# An antibody Fv against a YppF family protein

The target is a YppF family protein from Bacillales, or possibly one domain of it. Its binding site is mostly helical, mixing hydrophobic and polar side chains.

Target sequence: MNLEKLISQFIETKNRQPENADELLDFLQRSYLTGQVTLSQYQSLFRVLQDRGAKKPDYFNDETKTETMKA

Starting Fv: VH: EVQLLESGGGLEQPGGSLRLSCVVSGFTVSSYFMNWVRQAPGKGLEWVAIIMPPGGLTYHADSVKGRFTISRDDSKNTLFLQMNNLRAEDTAVYYCTTLSDVGYDDGPAFWGQGTLVTVSS VL: DIVMTQSPLSLPVSPGEPASISCRSTQSLLDDGDNSLDWYLQKPGQSPQLLIYLASKRASGVPDRFSGSGSGTYFTLKISRVEAEDFGVYYCVQGLDVPITFGQGTKLEIK

All structures, and all judgments of whether a change strengthens, weakens or preserves binding, are computed rather than measured. Numbering runs sequentially along each chain. Binder residues are marked heavy or light; all others are the target's.

At the start, the heavy chain covers Tyr42, Phe46 and Arg47, while the light chain meets the stretch from Thr38 to Gln41. Each mutant is built on the running best and compared with it.

## The heavy and light loops

Problem. What does heavy G55N+V102P+Y104L with light D32G do to the starting design?

Solution. The mutant ranks better and becomes the running best, carrying all four substitutions forward. In CDR-H2, heavy Asn55 hydrogen-bonds to Gln29, where glycine had no steady contact. In CDR-H3, heavy Leu104 lies against Arg47 as tyrosine did, and heavy Pro102 only grazes Gln43, whereas valine rested on Gln43 and Ser44. Light Gly32 gives up a hydrogen bond to Met1. Elsewhere, heavy Ile50 and light Asp97 gain contact with Leu39. No single substitution can take the credit.

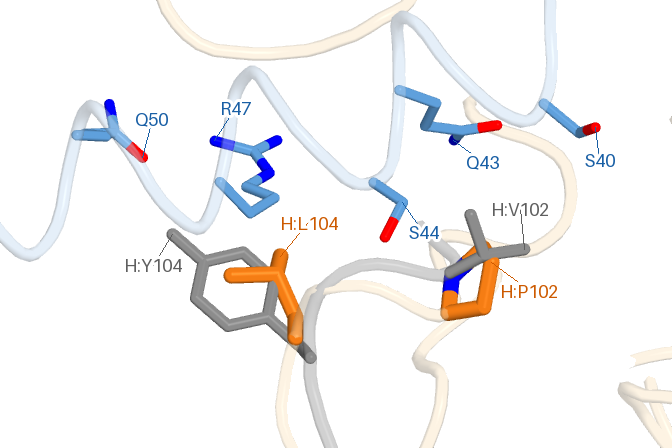
Heavy V102P+Y104L near Gln43, Ser44 and Arg47, with old side chains gray, new ones orange and target residues blue. These views use one predicted model apiece and draw its polar contacts as dashes; the discussion ignores those that don't recur across predictions.

Problem. How does heavy F33L+P102I with light L96D+I100D fare?

Solution. It ranks far worse, and no reliable bound arrangement emerges. In the running best, heavy Phe33 presses on Tyr42, Gln43 and Phe46, light Leu96 on Thr38, and light Ile100 on Leu39. Losing the ring while placing carboxylates near a hydrophobic residue is plausibly costly.

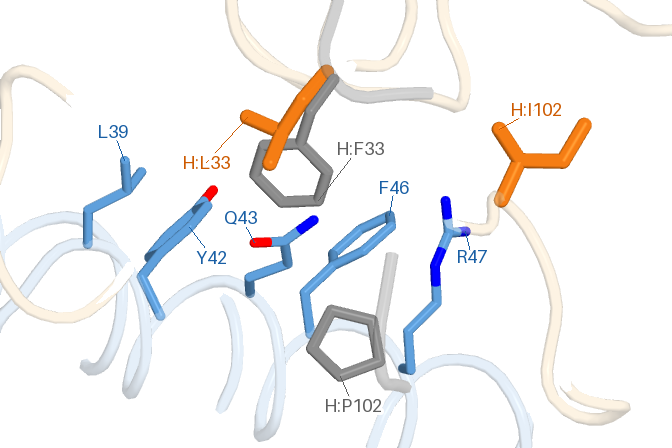
Heavy F33L+P102I laid onto the earlier pose, near Tyr42, Gln43 and Phe46.

## CDR-L1 and Gln41

Problem. What follows from light D31G alone?

Solution. Predicted binding is weaker. Light Asp31 sits against Gln41 and hydrogen-bonds to it, while glycine keeps no steady contact. A carboxylate is a good acceptor for a glutamine amide, so losing this pairing probably explains the drop.

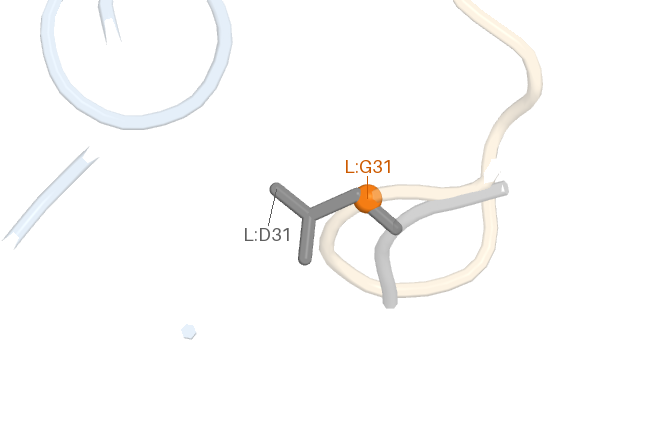
Light D31G, with the old binder laid onto the new pose.

Problem. And the opposite exchange nearby, light G33D?

Solution. It ranks about the same and is not kept. Neither residue steadily touches the target, which suggests that an aspartate in this loop needs a partner to be useful.

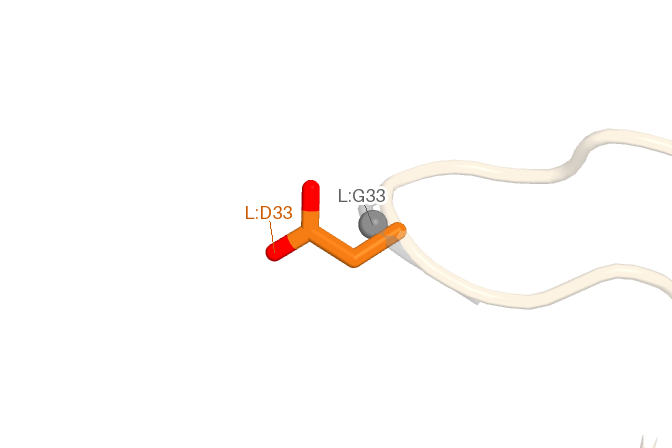
A close view of light G33D.

## Around Leu39 and Phe46

Problem. What happens with light V98M, in CDR-L3?

Solution. The mutant is a poorer predicted binder. Methionine settles against Leu39, where valine only brushed Tyr32 and Leu39. However, Leu39 loses its contact with heavy Ile50 and its hydrogen bond from light Asp97, and Gln43 loses its bond to the heavy Ser100 backbone. The longer side chain may be crowding its neighbors.

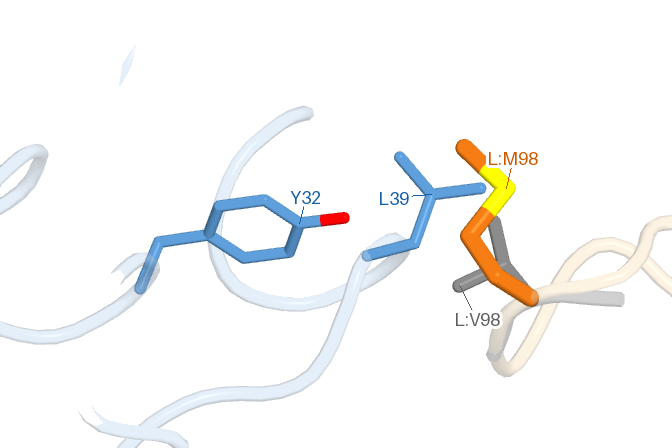
Light V98M beside Tyr32 and Leu39.

Problem. Where does heavy P54T+P102V with light L96F+D97Y rank?

Solution. It ranks far worse, and the pose shifts. Heavy Thr54 loses proline's packing on Leu25 and Phe46, although heavy Val102 gains a backbone hydrogen bond to Gln43. Light Tyr97 spreads over Gly35, Val37 and Thr38 but lacks aspartate's bond to the Leu39 backbone, and light Phe96 loses the backbone pairing with Ser40. The new contacts apparently cannot offset losses on both chains.

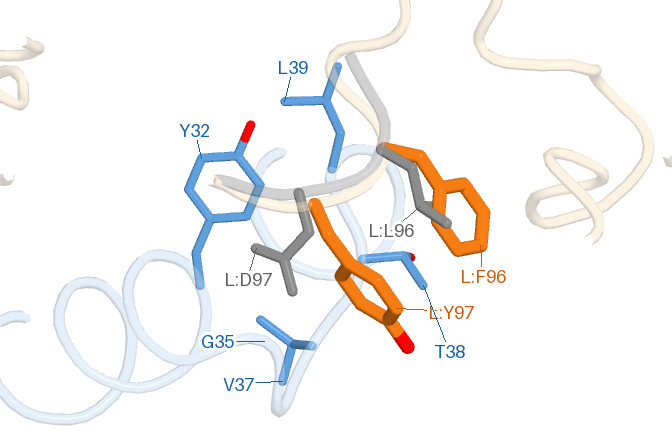
Light L96F+D97Y near Gly35, Thr38 and Leu39, with the old binder laid onto the new pose.

Problem. What about heavy D101Y with light L96Y+D97Y+I100F?

Solution. Predicted binding is far weaker, with no dependable pose to inspect. Replacing heavy Asp101 removes the charge behind its salt bridge to Arg47, and three new rings in CDR-L3 may overfill the space around Thr38 and Leu39. Either could contribute.

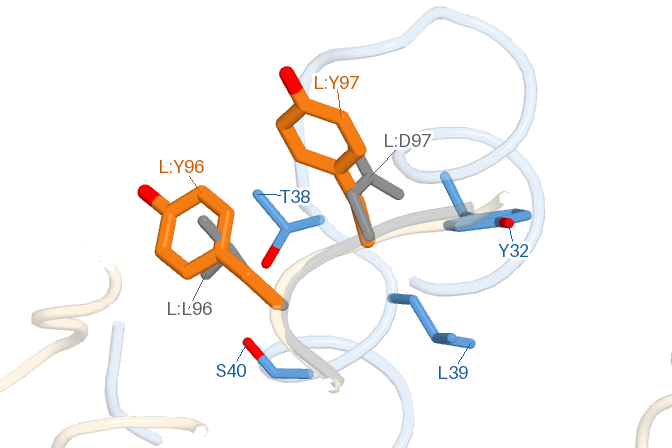
Light L96Y+D97Y laid onto the earlier pose, near Thr38, Leu39 and Ser40.

Problem. How does the interface respond to heavy P53F, in CDR-H2?

Solution. This is a far poorer predicted binder. Heavy Pro53 rests on Phe46 while its backbone hydrogen-bonds to Tyr42. Phenylalanine reaches Gln43, Phe46 and Arg47, but that bond disappears and the pose moves, parting heavy Phe33 from Phe46 and heavy Pro54 from Leu25. The compact, rigid proline probably lets this loop seat properly.

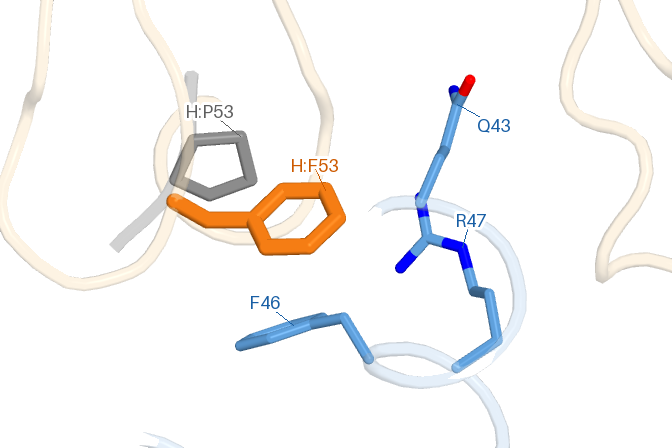
Heavy P53F beside Gln43, Phe46 and Arg47.

Problem. What comes of heavy S31R+D101Y with light S36G+L96E?

Solution. The mutant ranks far worse, in an altered pose. Heavy Arg31 touches Gln50 but loses the backbone hydrogen bond to Arg47, and heavy Tyr101 leans on Arg47 without a salt bridge. Light Glu96 bonds to Thr38 but no longer pairs with the Leu39 and Ser40 backbone. Light position 36 only skims Ser40 either way, so the lost polar links are the likelier causes.

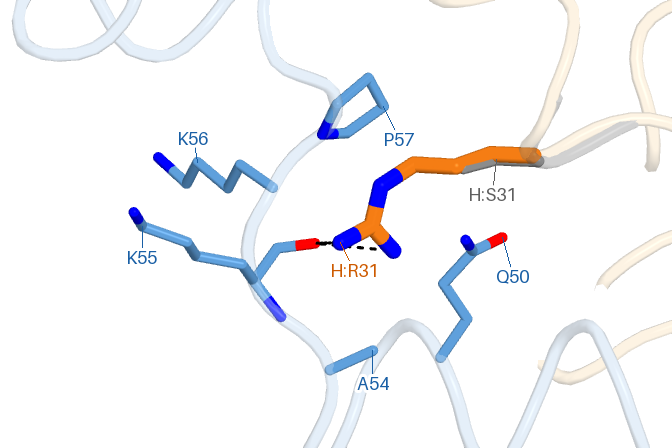
Heavy S31R near Gln50, Lys55 and Lys56, with the old binder laid onto the new pose.

Problem. What is the effect of light D97Q by itself?

Solution. Predicted binding is far weaker. Light Asp97 lies against Thr38 and hydrogen-bonds to the Leu39 backbone, whereas glutamine hardly reaches Leu39. The pose shifts, and heavy Ile50 also leaves Leu39. Since Leu39 begins a helix, where backbone NH groups are exposed, a short, negatively charged side chain probably suits it especially well.

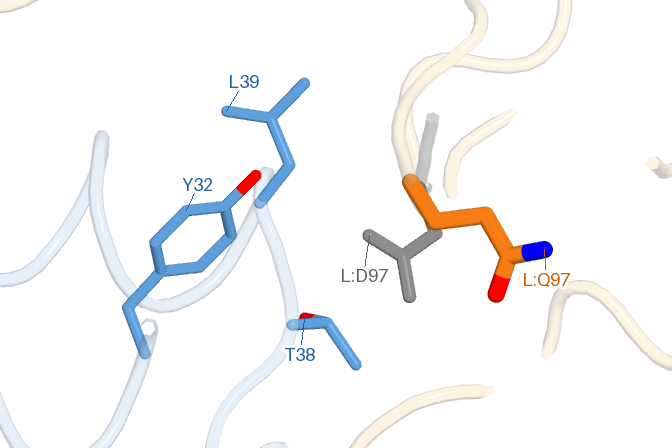
Light D97Q beside Tyr32, Thr38 and Leu39.

Problem. How does heavy M52L+N55G with light G95S+D97H compare?

Solution. It is a far poorer predicted binder. Heavy Leu52 keeps methionine's contact with Tyr32 and adds Tyr42, while light Ser95, like glycine, makes only glancing contact. Heavy Gly55 drops the hydrogen bond to Gln29, and light His97 drops the one to Leu39. The latter echoes light D97Q, though it is not isolated here.

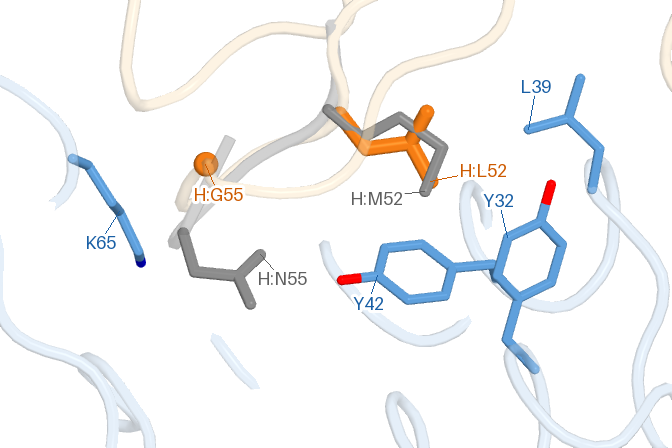
Heavy M52L+N55G near Tyr32, Leu39 and Tyr42, with the old binder laid onto the new pose.

Problem. What does heavy F33V do in CDR-H1?

Solution. It ranks far worse. Valine still touches Gln43 but loses Tyr42 and Phe46, and the heavy Ser100 backbone releases Gln43. Hydrophobicity alone seems insufficient here: the position appears to need the reach and broad face of phenylalanine to meet both target rings.

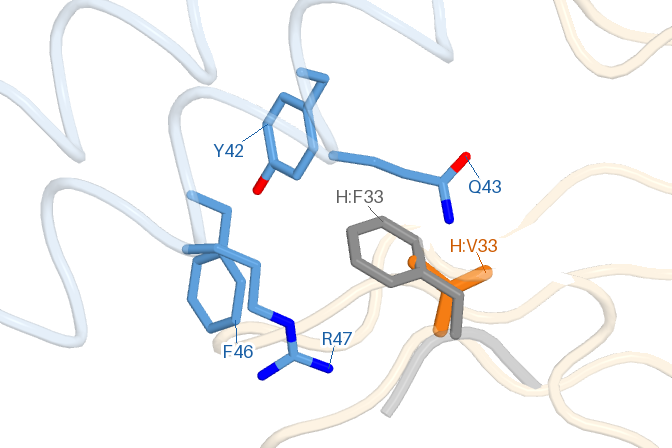
Heavy F33V beside Tyr42, Gln43, Phe46 and Arg47.

Problem. What should we expect from heavy M52L+P53D+D101F with light L96D?

Solution. Predicted binding is far weaker, and the pose changes. Heavy Leu52 trades Tyr32 for Tyr42, while heavy Asp53 preserves proline's contacts. Heavy Phe101 touches Arg47 but cannot pair with its charge, and light Asp96 keeps the backbone bond to Leu39 while losing the one to Ser40. Light Asp31 also loses its bond to Gln41, so the cost may be spread widely.

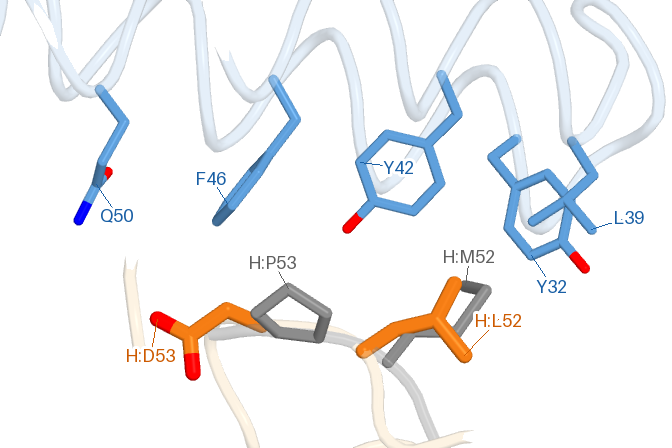
Heavy M52L+P53D near Tyr32, Tyr42 and Phe46.

## The rim of the interface and the loops behind it

Problem. How does heavy N55G+L104G with light G32D+D97H turn out?

Solution. The mutant ranks far worse and sits differently on the target. The heavy glycines surrender the Gln29 hydrogen bond and most of leucine's contact with Arg47, while light Asp32 merely brushes Ser40. Light His97 touches Gly35 and Thr38 but again misses the Leu39 backbone, consistent with a need for aspartate there.

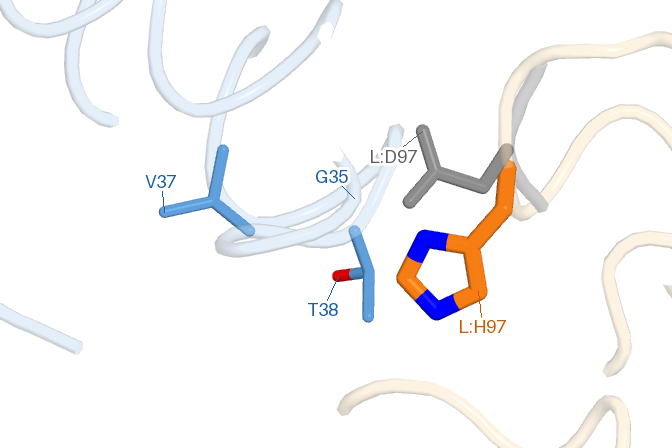
Light D97H near Gly35, Val37 and Thr38, with the old binder laid onto the new pose.

Problem. Where does heavy T28K+S30Q+N55D with light L96V land?

Solution. Predicted binding is essentially unchanged, so the running best stays. Heavy positions 28 and 30 have no steady contact before or after. In a shifted pose, heavy Asp55 exchanges the Gln29 hydrogen bond for a salt bridge with Lys56. Light Val96 retains leucine's packing on Thr38 and its backbone bonds to Leu39 and Ser40, which may be why it is tolerated.

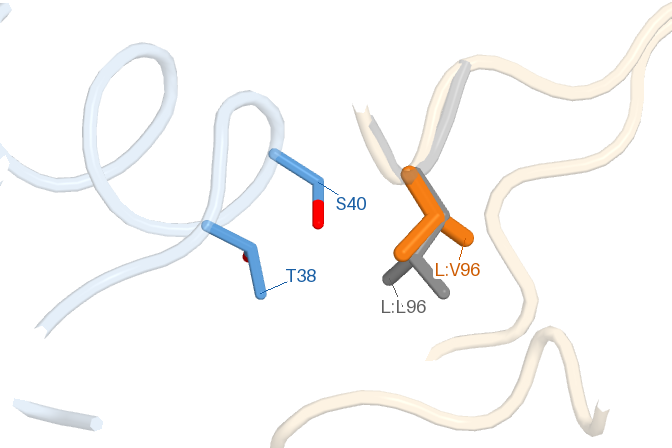
Light L96V beside Thr38 and Ser40, with the old binder laid onto the new pose.

Problem. What results from heavy P108I, in CDR-H3?

Solution. The mutant is a better predicted binder, and the substitution is kept. Neither proline nor isoleucine steadily contacts the target. Elsewhere, light Leu96 gains a backbone hydrogen bond to Ser40 but stops packing on Thr38, and heavy Ser100 loses its bond to Gln43. These contacts do not clearly explain the gain; removing proline may let the loop settle differently.

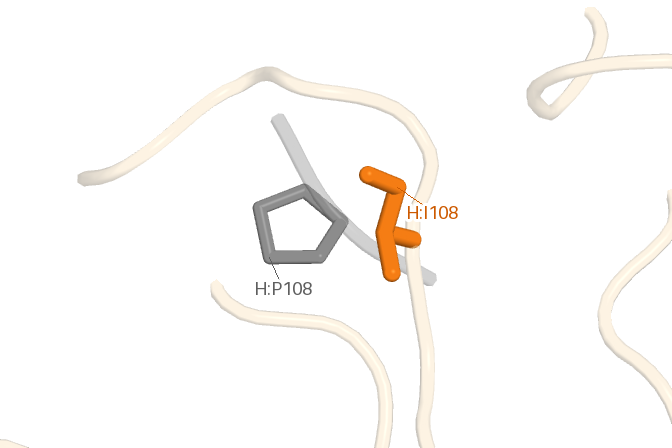
A close view of heavy P108I.

## The whole interface

The overall best carries heavy G55N+V102P+Y104L+P108I and light D32G. It ranks far better than the start, and its interface is predicted with moderate confidence.

Final Fv: VH: EVQLLESGGGLEQPGGSLRLSCVVSGFTVSSYFMNWVRQAPGKGLEWVAIIMPPNGLTYHADSVKGRFTISRDDSKNTLFLQMNNLRAEDTAVYYCTTLSDPGLDDGIAFWGQGTLVTVSS VL: DIVMTQSPLSLPVSPGEPASISCRSTQSLLDGGDNSLDWYLQKPGQSPQLLIYLASKRASGVPDRFSGSGSGTYFTLKISRVEAEDFGVYYCVQGLDVPITFGQGTKLEIK

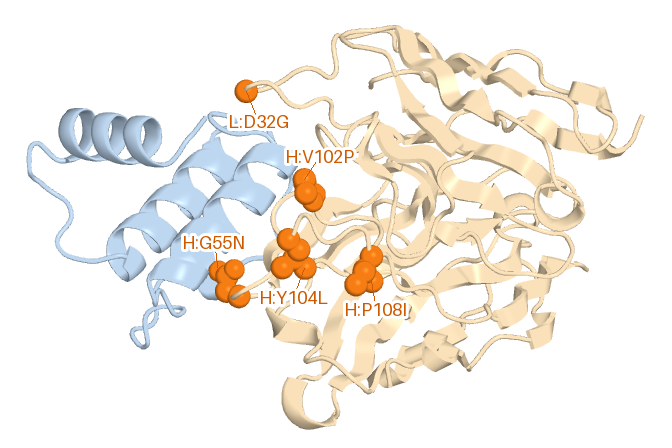
The final complex, with the target pale blue, the binder pale orange and side chains that differ from the start as orange spheres.

What does this target want from a binder? Single substitutions give the clearest answers. The predictions favor an aromatic ring at heavy 33 against Tyr42 and Phe46, a compact proline at heavy 53, and aspartates at light 97 and light 31 for the Leu39 backbone and Gln41, respectively. Away from the contact surface, they prefer isoleucine to proline at heavy 108.

Less certainly, since the evidence comes from combined substitutions, they favor an acid at heavy 101 opposite Arg47, asparagine or aspartate at heavy 55, and leucine or valine at light 96 with its backbone paired to Leu39 and Ser40. They argue against adding bulk around Leu39, shrinking heavy Phe33, or trading a well-placed hydrogen bond or salt bridge for the extra contact of a larger side chain.